A minibinder against a Nudix hydrolase domain

The surface covered by this binder consisted of a beta strand with backbone groups available for pairing, the loop leading into it, and a neighbouring hydrophobic patch with charged residues at its rim. It belonged to a Nudix hydrolase domain-containing protein from Bacteria candidate phyla. All structures here were models, and computation, not measurement, decided whether a replacement helped binding, hurt it or left it alone.

The target sequence: MTNYYNDLTTDPKEELLSHVDENDIEIEGIRREECHNESIKPWHRNSHVYIVNSKGELYITRRSHTKDTSPDLLTVTTAGHIRYQEDPKESAQRELMEELCLEATIHFVKKYKVDYGFEREFIYVYFGKTDNVPKIGNEEVGAIIPMPLDNVVKGIKDGSLKLAPGAQDVIQILISENILRHEMFN

The starting minibinder, 63 residues long: MEGLEWLAQLRIPDKDTGKLVLITLYRDEEGNIRVYERAPDAPDGQKFIKAFKTMEEVDDFLF

Backbone model:
């Protein structure tokens, strides 16, 4: 086995993801492993979805131990790559259903251009509110943990709560811009 | 689930078999934490396992 850790992941390798230029203009579809080429760092698209219930709890999830990046780390409700020629909002809805068996109305909040040490992406952020109860829907999710939104905000601010890279960057920006608030989910 | 507050869902290895199982935790009206395991053949799709007074006891039971 020449690529030991990649061969043990459950992430789909045949999926074509949205490769974009630095202005978020779609160029072509590329495979997931090409998106993670640390030498090229191709721009691609990701969606982050935040879902709360009527009790004001944000659904935090834990990534499966089988994920190729950031296994076992906490993240937002869903975070996933946007497919080539897929509408970003439709992508976010697809991830909610596939990962969490969750139907919810969501709305676009903001787009961020983010450059990590190991990849570059545009992140489309969606918020939604539902009393439908999520369920682990596939092997990409290790846990679903509802957390009071105010506790999430406090935990991110004081460092007691940490999310996977990308999700951590974005949630910190949302908090600093005063966007991550209960009324923004309506 | 009547009278139950959904607390969390986990995908964890079973202590006896090592196979991943889905566990759902609820709080009942008395404040106890009830542990359910997914059981597709059960009428409600899950099977009650045990109840505990504290999350610490739940953690010891599961892990």
């Amino acid at each position: 086995m020449t690529n030991y850790y990649n061969d043990l992941t459950t992430d789909p390798k045949e999926e074509l993801l949205s490769h974009v230029d630095e202005n978020d203009i779609e160029i072509e579809g590329i495979r997931r492993e090409e998106c993670h080429n640390e030498s090229i760092k191709p721009w691609h698209r990701n969606s982050h979805v935040y879902i709360v219930n009527s009790k004001g709890e944000l659904y935090i999830t834990r990534r499966s131990h089988t994920k190729d990046t950031s296994p076992d780390l906490l993240t937002v409700t869903t975070a996933g790559h946007i497919r080539y020629q897929e509408d970003p909002k439709e992508s976010a809805q697809r991830e909610l259903m596939e990962e969490l068996c969750l139907e919810a109305t969501i709305h676009f909040v903001k787009k961020y251009k983010v450059d990590y040490g190991f990849e570059r992406e545009f992140i489309y952020v969606y918020f939604g509110k539902t009393d439908n109860v999520p369920k682990i829907g596939n092997e990409e999710v290790g846990a679903i943990i509802p957390m009071p939104l105010d506790n999430v905000v406090k935990g991110i601010k004081d460092g007691s709560l940490k999310l996977a890279p990308g999700a951590q960057d974005v949630i910190q920006i949302l908090i600093s811009e005063n966007i991550l608030r209960h009324e923004m989910f309506n | 689930m009547e009278g139950l507050e959904w607390l969390a869902q986990l995908r964890i290895p079973d202590k006896d078999t090592g196979k991943l199982v889905l566990i759902t935790l609820y709080r009942d009206e008395e404040g106890n934490i009830r542990v359910y395991e997914r059981a597709p053949d059960a009428p409600d799709g899950q099977k009650f396992i045990k109840a505990f007074k504290t999350m610490e006891e739940v953690d010891d039971f599961l892990f």

At the start, the binder's first strand ran along the target's strand, with Gln9 and Arg11 making backbone hydrogen bonds to target Ile144 and Gly142. Binder Trp6 lay on the hydrophobic patch, Glu5 paired with target Lys55, and Leu22 rested against target Ile136. Each round made one replacement in the parent sequence, meaning the best design up to that point.

Round one tried L10F in the first strand, and the score was essentially unchanged. Leucine had only grazed target Ile136, Gly142 and Ala143, whereas phenylalanine settled against Ala143. The closer contact brought no predicted benefit, so leucine stayed.

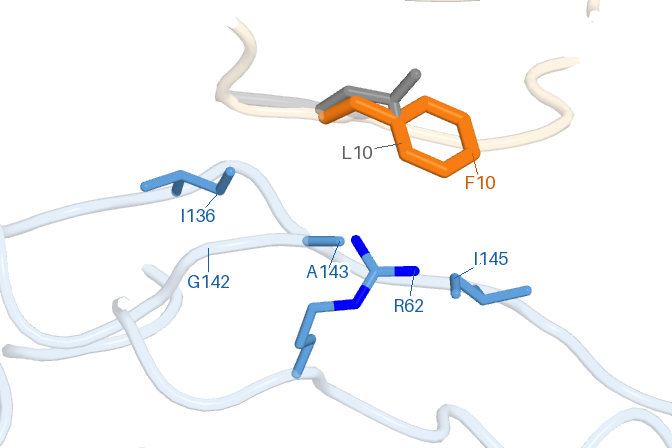
L10F near target Arg62, Ile136, Gly142, Ala143 and Ile145, with the old side chain gray, the new one orange and target residues blue. These views use one predicted model apiece and draw its polar contacts as dashes; a bond that most other predictions lack is treated as absent in the text.

In round two, A8I, on the same strand, was superior by the score. Alanine's methyl group had hardly reached target Ile144 and Pro146, while isoleucine lay against target Ile145. A branched hydrophobic side chain suits a strand, and this one probably buried nonpolar surface that alanine left open. The variant became the parent sequence.

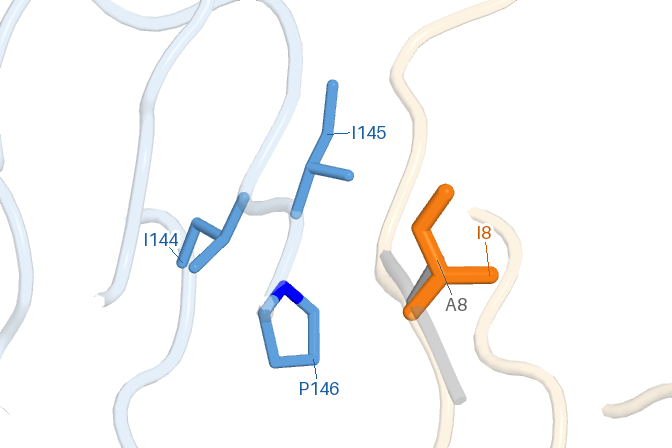
A8I beside target Ile144, Ile145 and Pro146.

Round three moved to the third strand with R38M, which came out level with the parent sequence and was not kept. Arginine had donated a hydrogen bond to the backbone of target Ile136, and methionine made no lasting contact. That bond apparently contributed little.

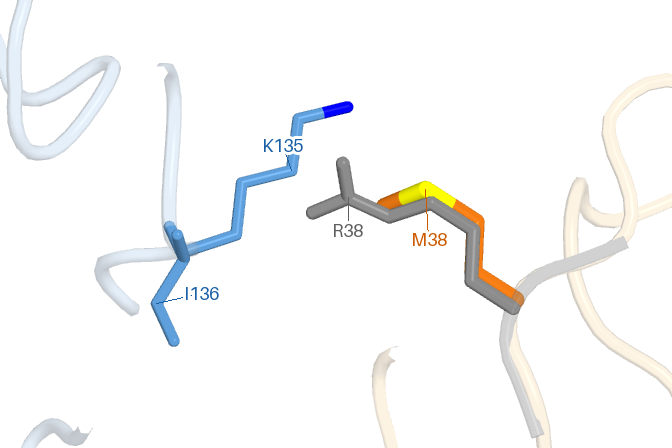
R38M with target Lys135 and Ile136.

Q9K, in round four, was far inferior by the score. Glutamine had leaned on target Ile136 and hydrogen-bonded to its backbone, besides pairing with Ile144. The lysine variant could not be placed reliably on the target, so its contacts were unknown. Plausibly a neutral amide, able both to donate and to accept hydrogen bonds, fitted where a charged amine could not.

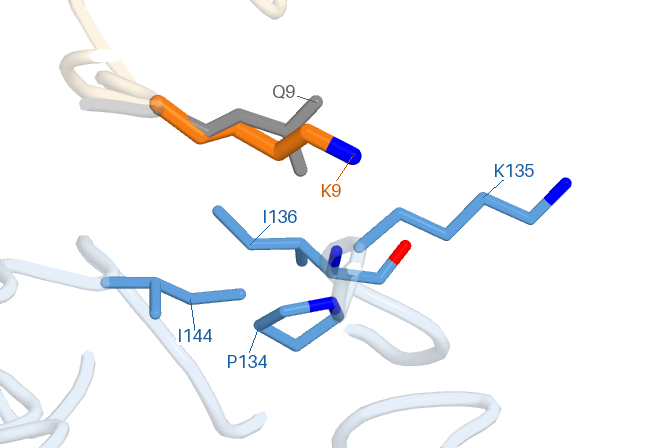
Q9K laid onto the earlier design's pose, near target Pro134, Lys135, Ile136 and Ile144.

Round five put A39E in a binder loop and made no real difference. Neither alanine nor glutamate engaged the target consistently, and the parent sequence stood.

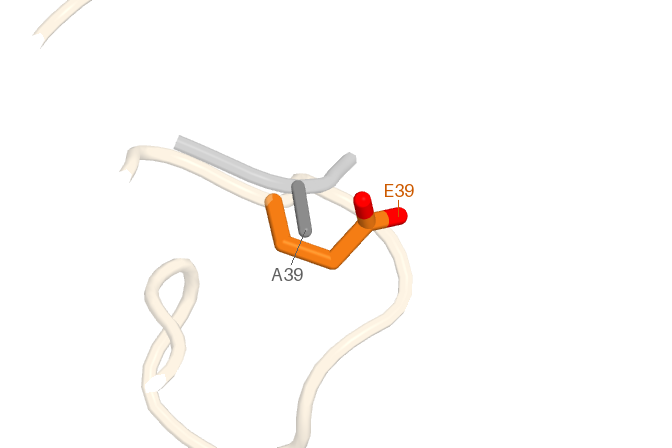
A39E, with no target residue close enough to be drawn.

With R38K in round six, the score again held steady. Lysine preserved the positive charge but dropped the hydrogen bond to target Ile136, while binder Leu10 came against target Ala143. Arginine was retained.

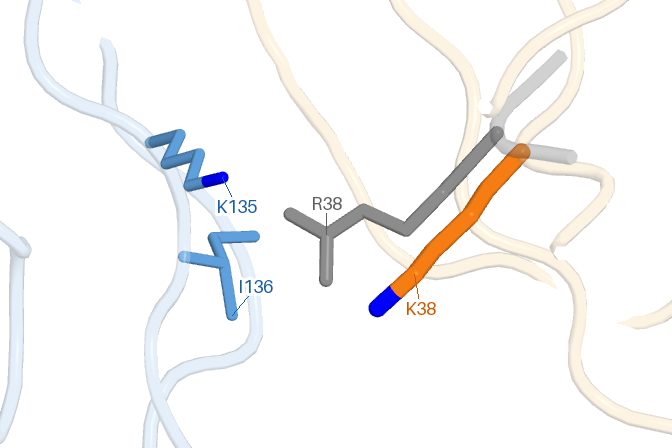
R38K near target Lys135 and Ile136.

Round seven, R38W, also ended in a tie and was set aside. Tryptophan found no stable contact in place of arginine's hydrogen bond, and binder Leu10 again met target Ala143. Three quite different side chains had now matched arginine, which suggested that the target asked little of this position.

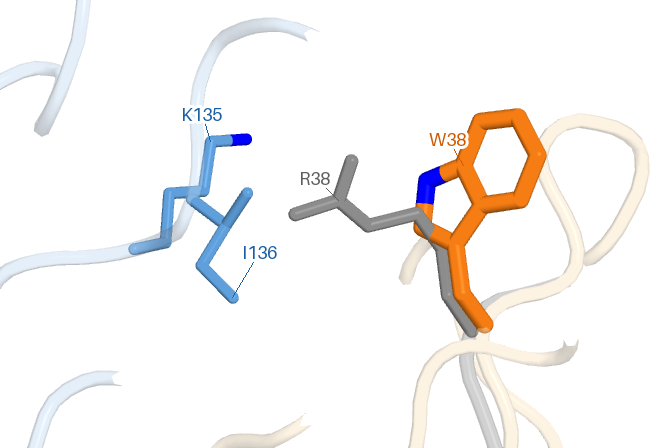
R38W alongside target Lys135 and Ile136.

Round eight tested L7I in the first strand, and it was neither superior nor inferior. Both isomers merely brushed target Pro146, so moving the branch point probably had little to act on. Leucine remained.

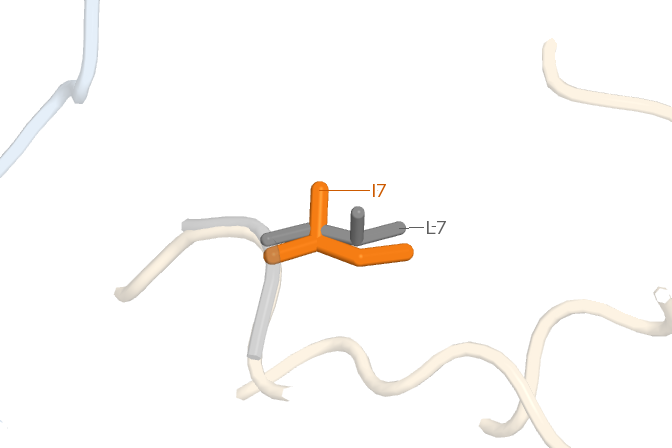
L7I, with no target residue near enough to show.

In round nine, E5D scored on a par with the parent sequence. Aspartate, though one carbon shorter, kept this first-strand position's salt bridge to target Lys55. Either acid could evidently reach the flexible lysine, and glutamate stayed.

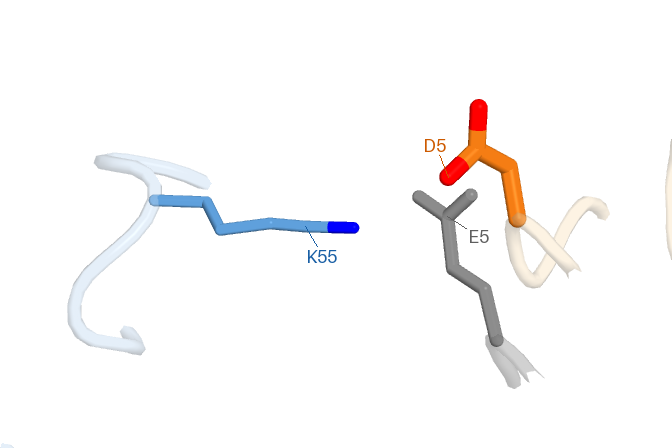
E5D with target Lys55.

Round ten brought L22E to the second strand and left the score about where it was. Leucine had rested on target Ile136, which glutamate scarcely touched. Binder Arg11 gained contact with Ile136, perhaps compensating, although Arg11 and Arg38 each lost a hydrogen bond to the target backbone. The replacement was not carried forward.

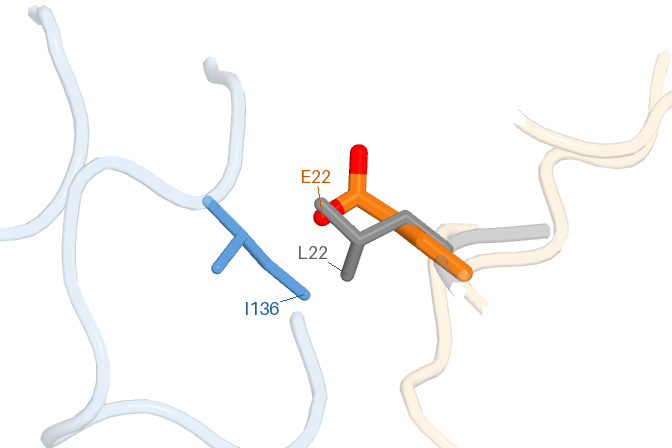
L22E next to target Ile136.

Round eleven tried R11M, which proved far inferior by the score. In the parent sequence, this first-strand arginine formed a salt bridge with target Glu139, hydrogen-bonded to the backbones of Asn138 and Val141, and lay over Gly142. With methionine, no trustworthy arrangement of the complex emerged. Its side chain has length but neither charge nor hydrogen-bond donors, which probably left this polar loop without a partner.

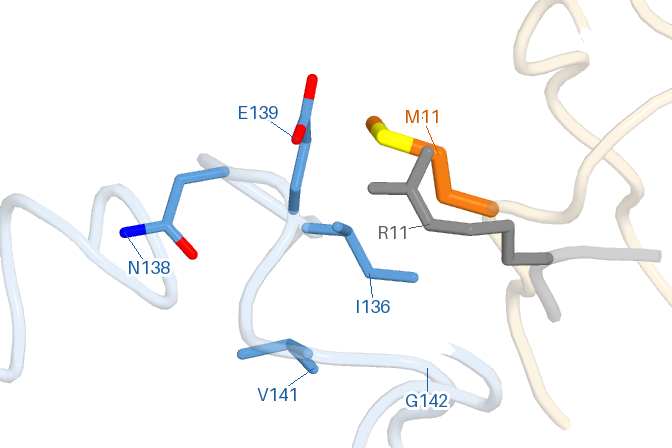
R11M among target Ile136, Asn138, Glu139, Val141 and Gly142.

Round twelve tried L20I in the second strand, and the score rated it superior. Leucine had touched target His65, while isoleucine had no persistent target contact. Elsewhere, binder Ile8, Gln9 and Arg11 gained packing against target Ala143, Ile144 and Ile136 respectively, while Glu5 lost its salt bridge and Arg11 its bonds to Asn138 and Val141. Isoleucine may have steadied the binder's sheet, but the contacts gave no clear explanation. Ile20 joined Ile8 in the parent sequence.

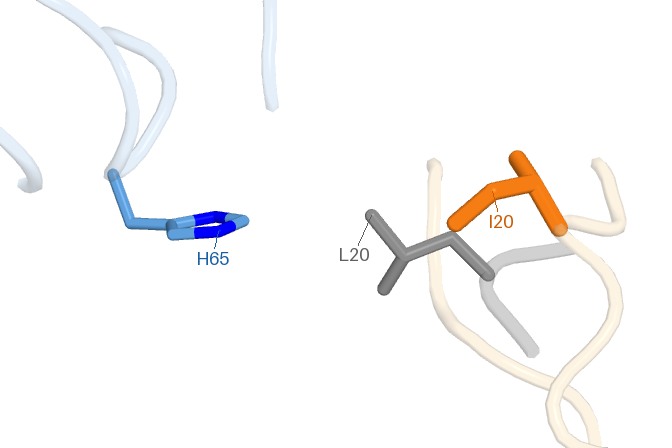
L20I with target His65.

R11K, in round thirteen, was inferior by the score. Lysine kept the backbone pairing with target Gly142 and the contact with Ile136, and it added hydrogen bonds to the backbones of Asn138 and Val141. However, it lost arginine's packing against Glu139 and Gly142, and several other contacts shifted. Positive charge alone seemed insufficient, perhaps because arginine's longer, flat-ended side chain covered the loop better.

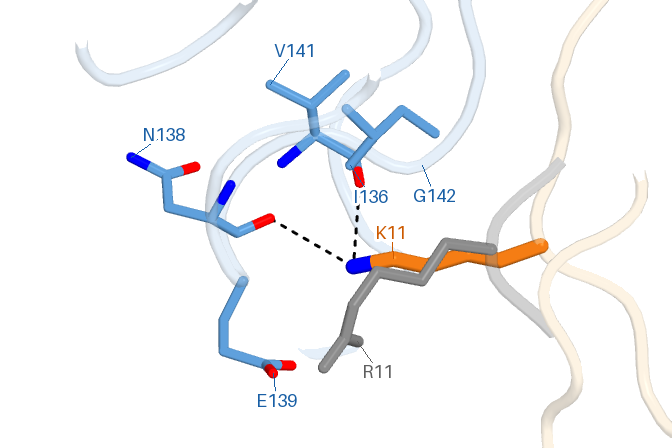
R11K near target Ile136, Asn138, Glu139, Val141 and Gly142.

For L10H in round fourteen, the score was inferior to that of the parent sequence. Histidine made a hydrogen bond to target Arg62, which leucine had only skimmed, but binder Gln9 lost its packing against target Ile144 and binder Arg38 its bond to Ile136. Since phenylalanine had been tolerated in an earlier background, polarity was a likelier problem than ring size.

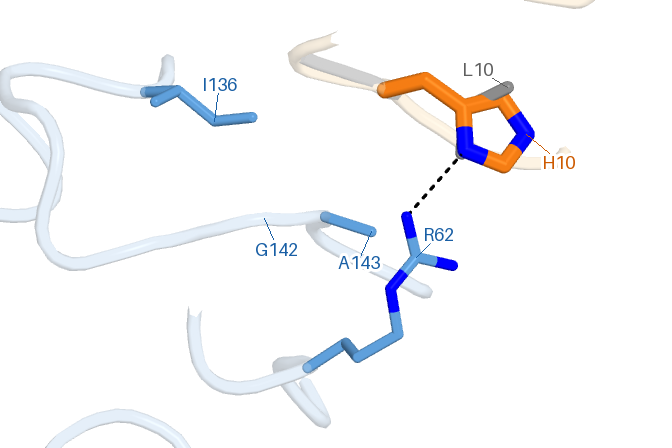
L10H beside target Arg62, Ile136, Gly142 and Ala143.

Round fifteen made the first-strand replacement W6F, which came out superior by the score. Tryptophan had contacted target Tyr59, Val133, Pro134, Ile144 and Pro146, and phenylalanine kept all of these except Pro134. No new contact explained the gain, though the smaller, wholly nonpolar ring may have sat more comfortably on the patch. Phe6 entered the parent sequence.

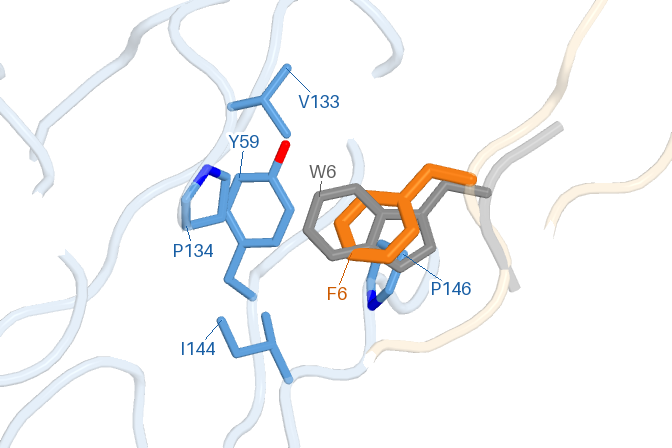
W6F against target Tyr59, Val133, Pro134, Ile144 and Pro146.

In round sixteen, F6L gave a far inferior score. Leucine held on to target Pro146 but lost Tyr59, Val133 and Ile144. Being hydrophobic was apparently not enough, and spanning the patch seemed to take the breadth of an aromatic ring.

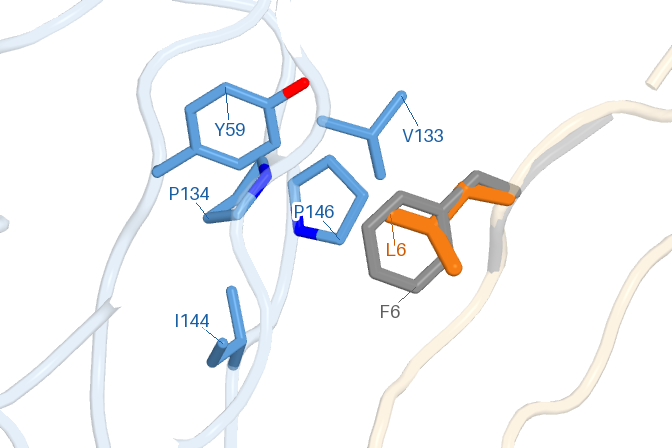
F6L with target Tyr59, Val133, Pro134, Ile144 and Pro146.

Round seventeen repeated R11K, now alongside Phe6, and this time it was far inferior by the score. Lysine again traded packing against target Glu139 and Gly142 for hydrogen bonds to the Asn138 and Val141 backbones. A restored salt bridge between binder Glu5 and target Lys55 did not rescue it, and the contacts left the larger penalty unexplained.

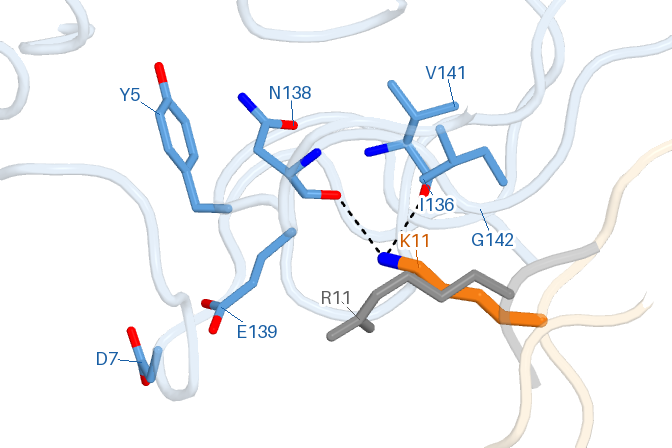
R11K with target Tyr5, Asp7, Ile136, Asn138, Glu139, Val141 and Gly142.

The best design of the series therefore carried W6F/A8I/L20I. It was far superior to the start by the score, and its interface was predicted with confidence.

Its sequence: MEGLEFLIQLRIPDKDTGKIVLITLYRDEEGNIRVYERAPDAPDGQKFIKAFKTMEEVDDFLF

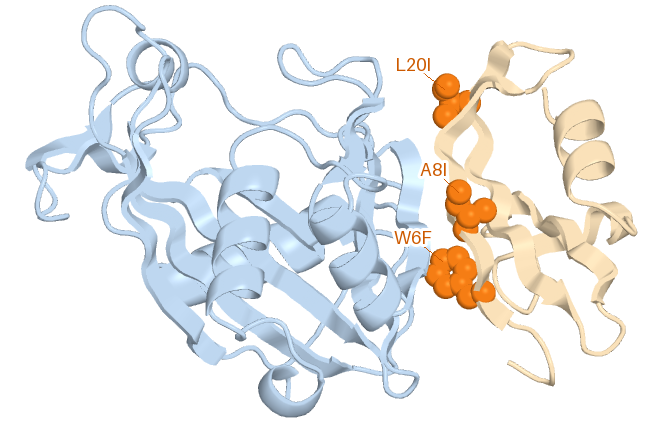
The whole final complex, with the target pale blue, the binder pale orange and the side chains that differ from the start as orange spheres.

Taken together, the predictions favored a binder strand paired with target Gly142 and Ile144 and carrying four main side chains. These were an aromatic ring at position 6, preferably phenylalanine, for the patch around target Tyr59; isoleucine at 8 for target Ile145; glutamine at 9 for the backbone of target Ile136; and arginine at 11 for the loop around target Glu139. On the second strand, they preferred isoleucine to leucine at position 20.

The predictions were indifferent to the replacements tried at binder positions 5, 7, 22, 38 and 39. They favored keeping position 10 nonpolar over giving it histidine, and above all avoiding leucine at 6, lysine at 9, and methionine or lysine at 11.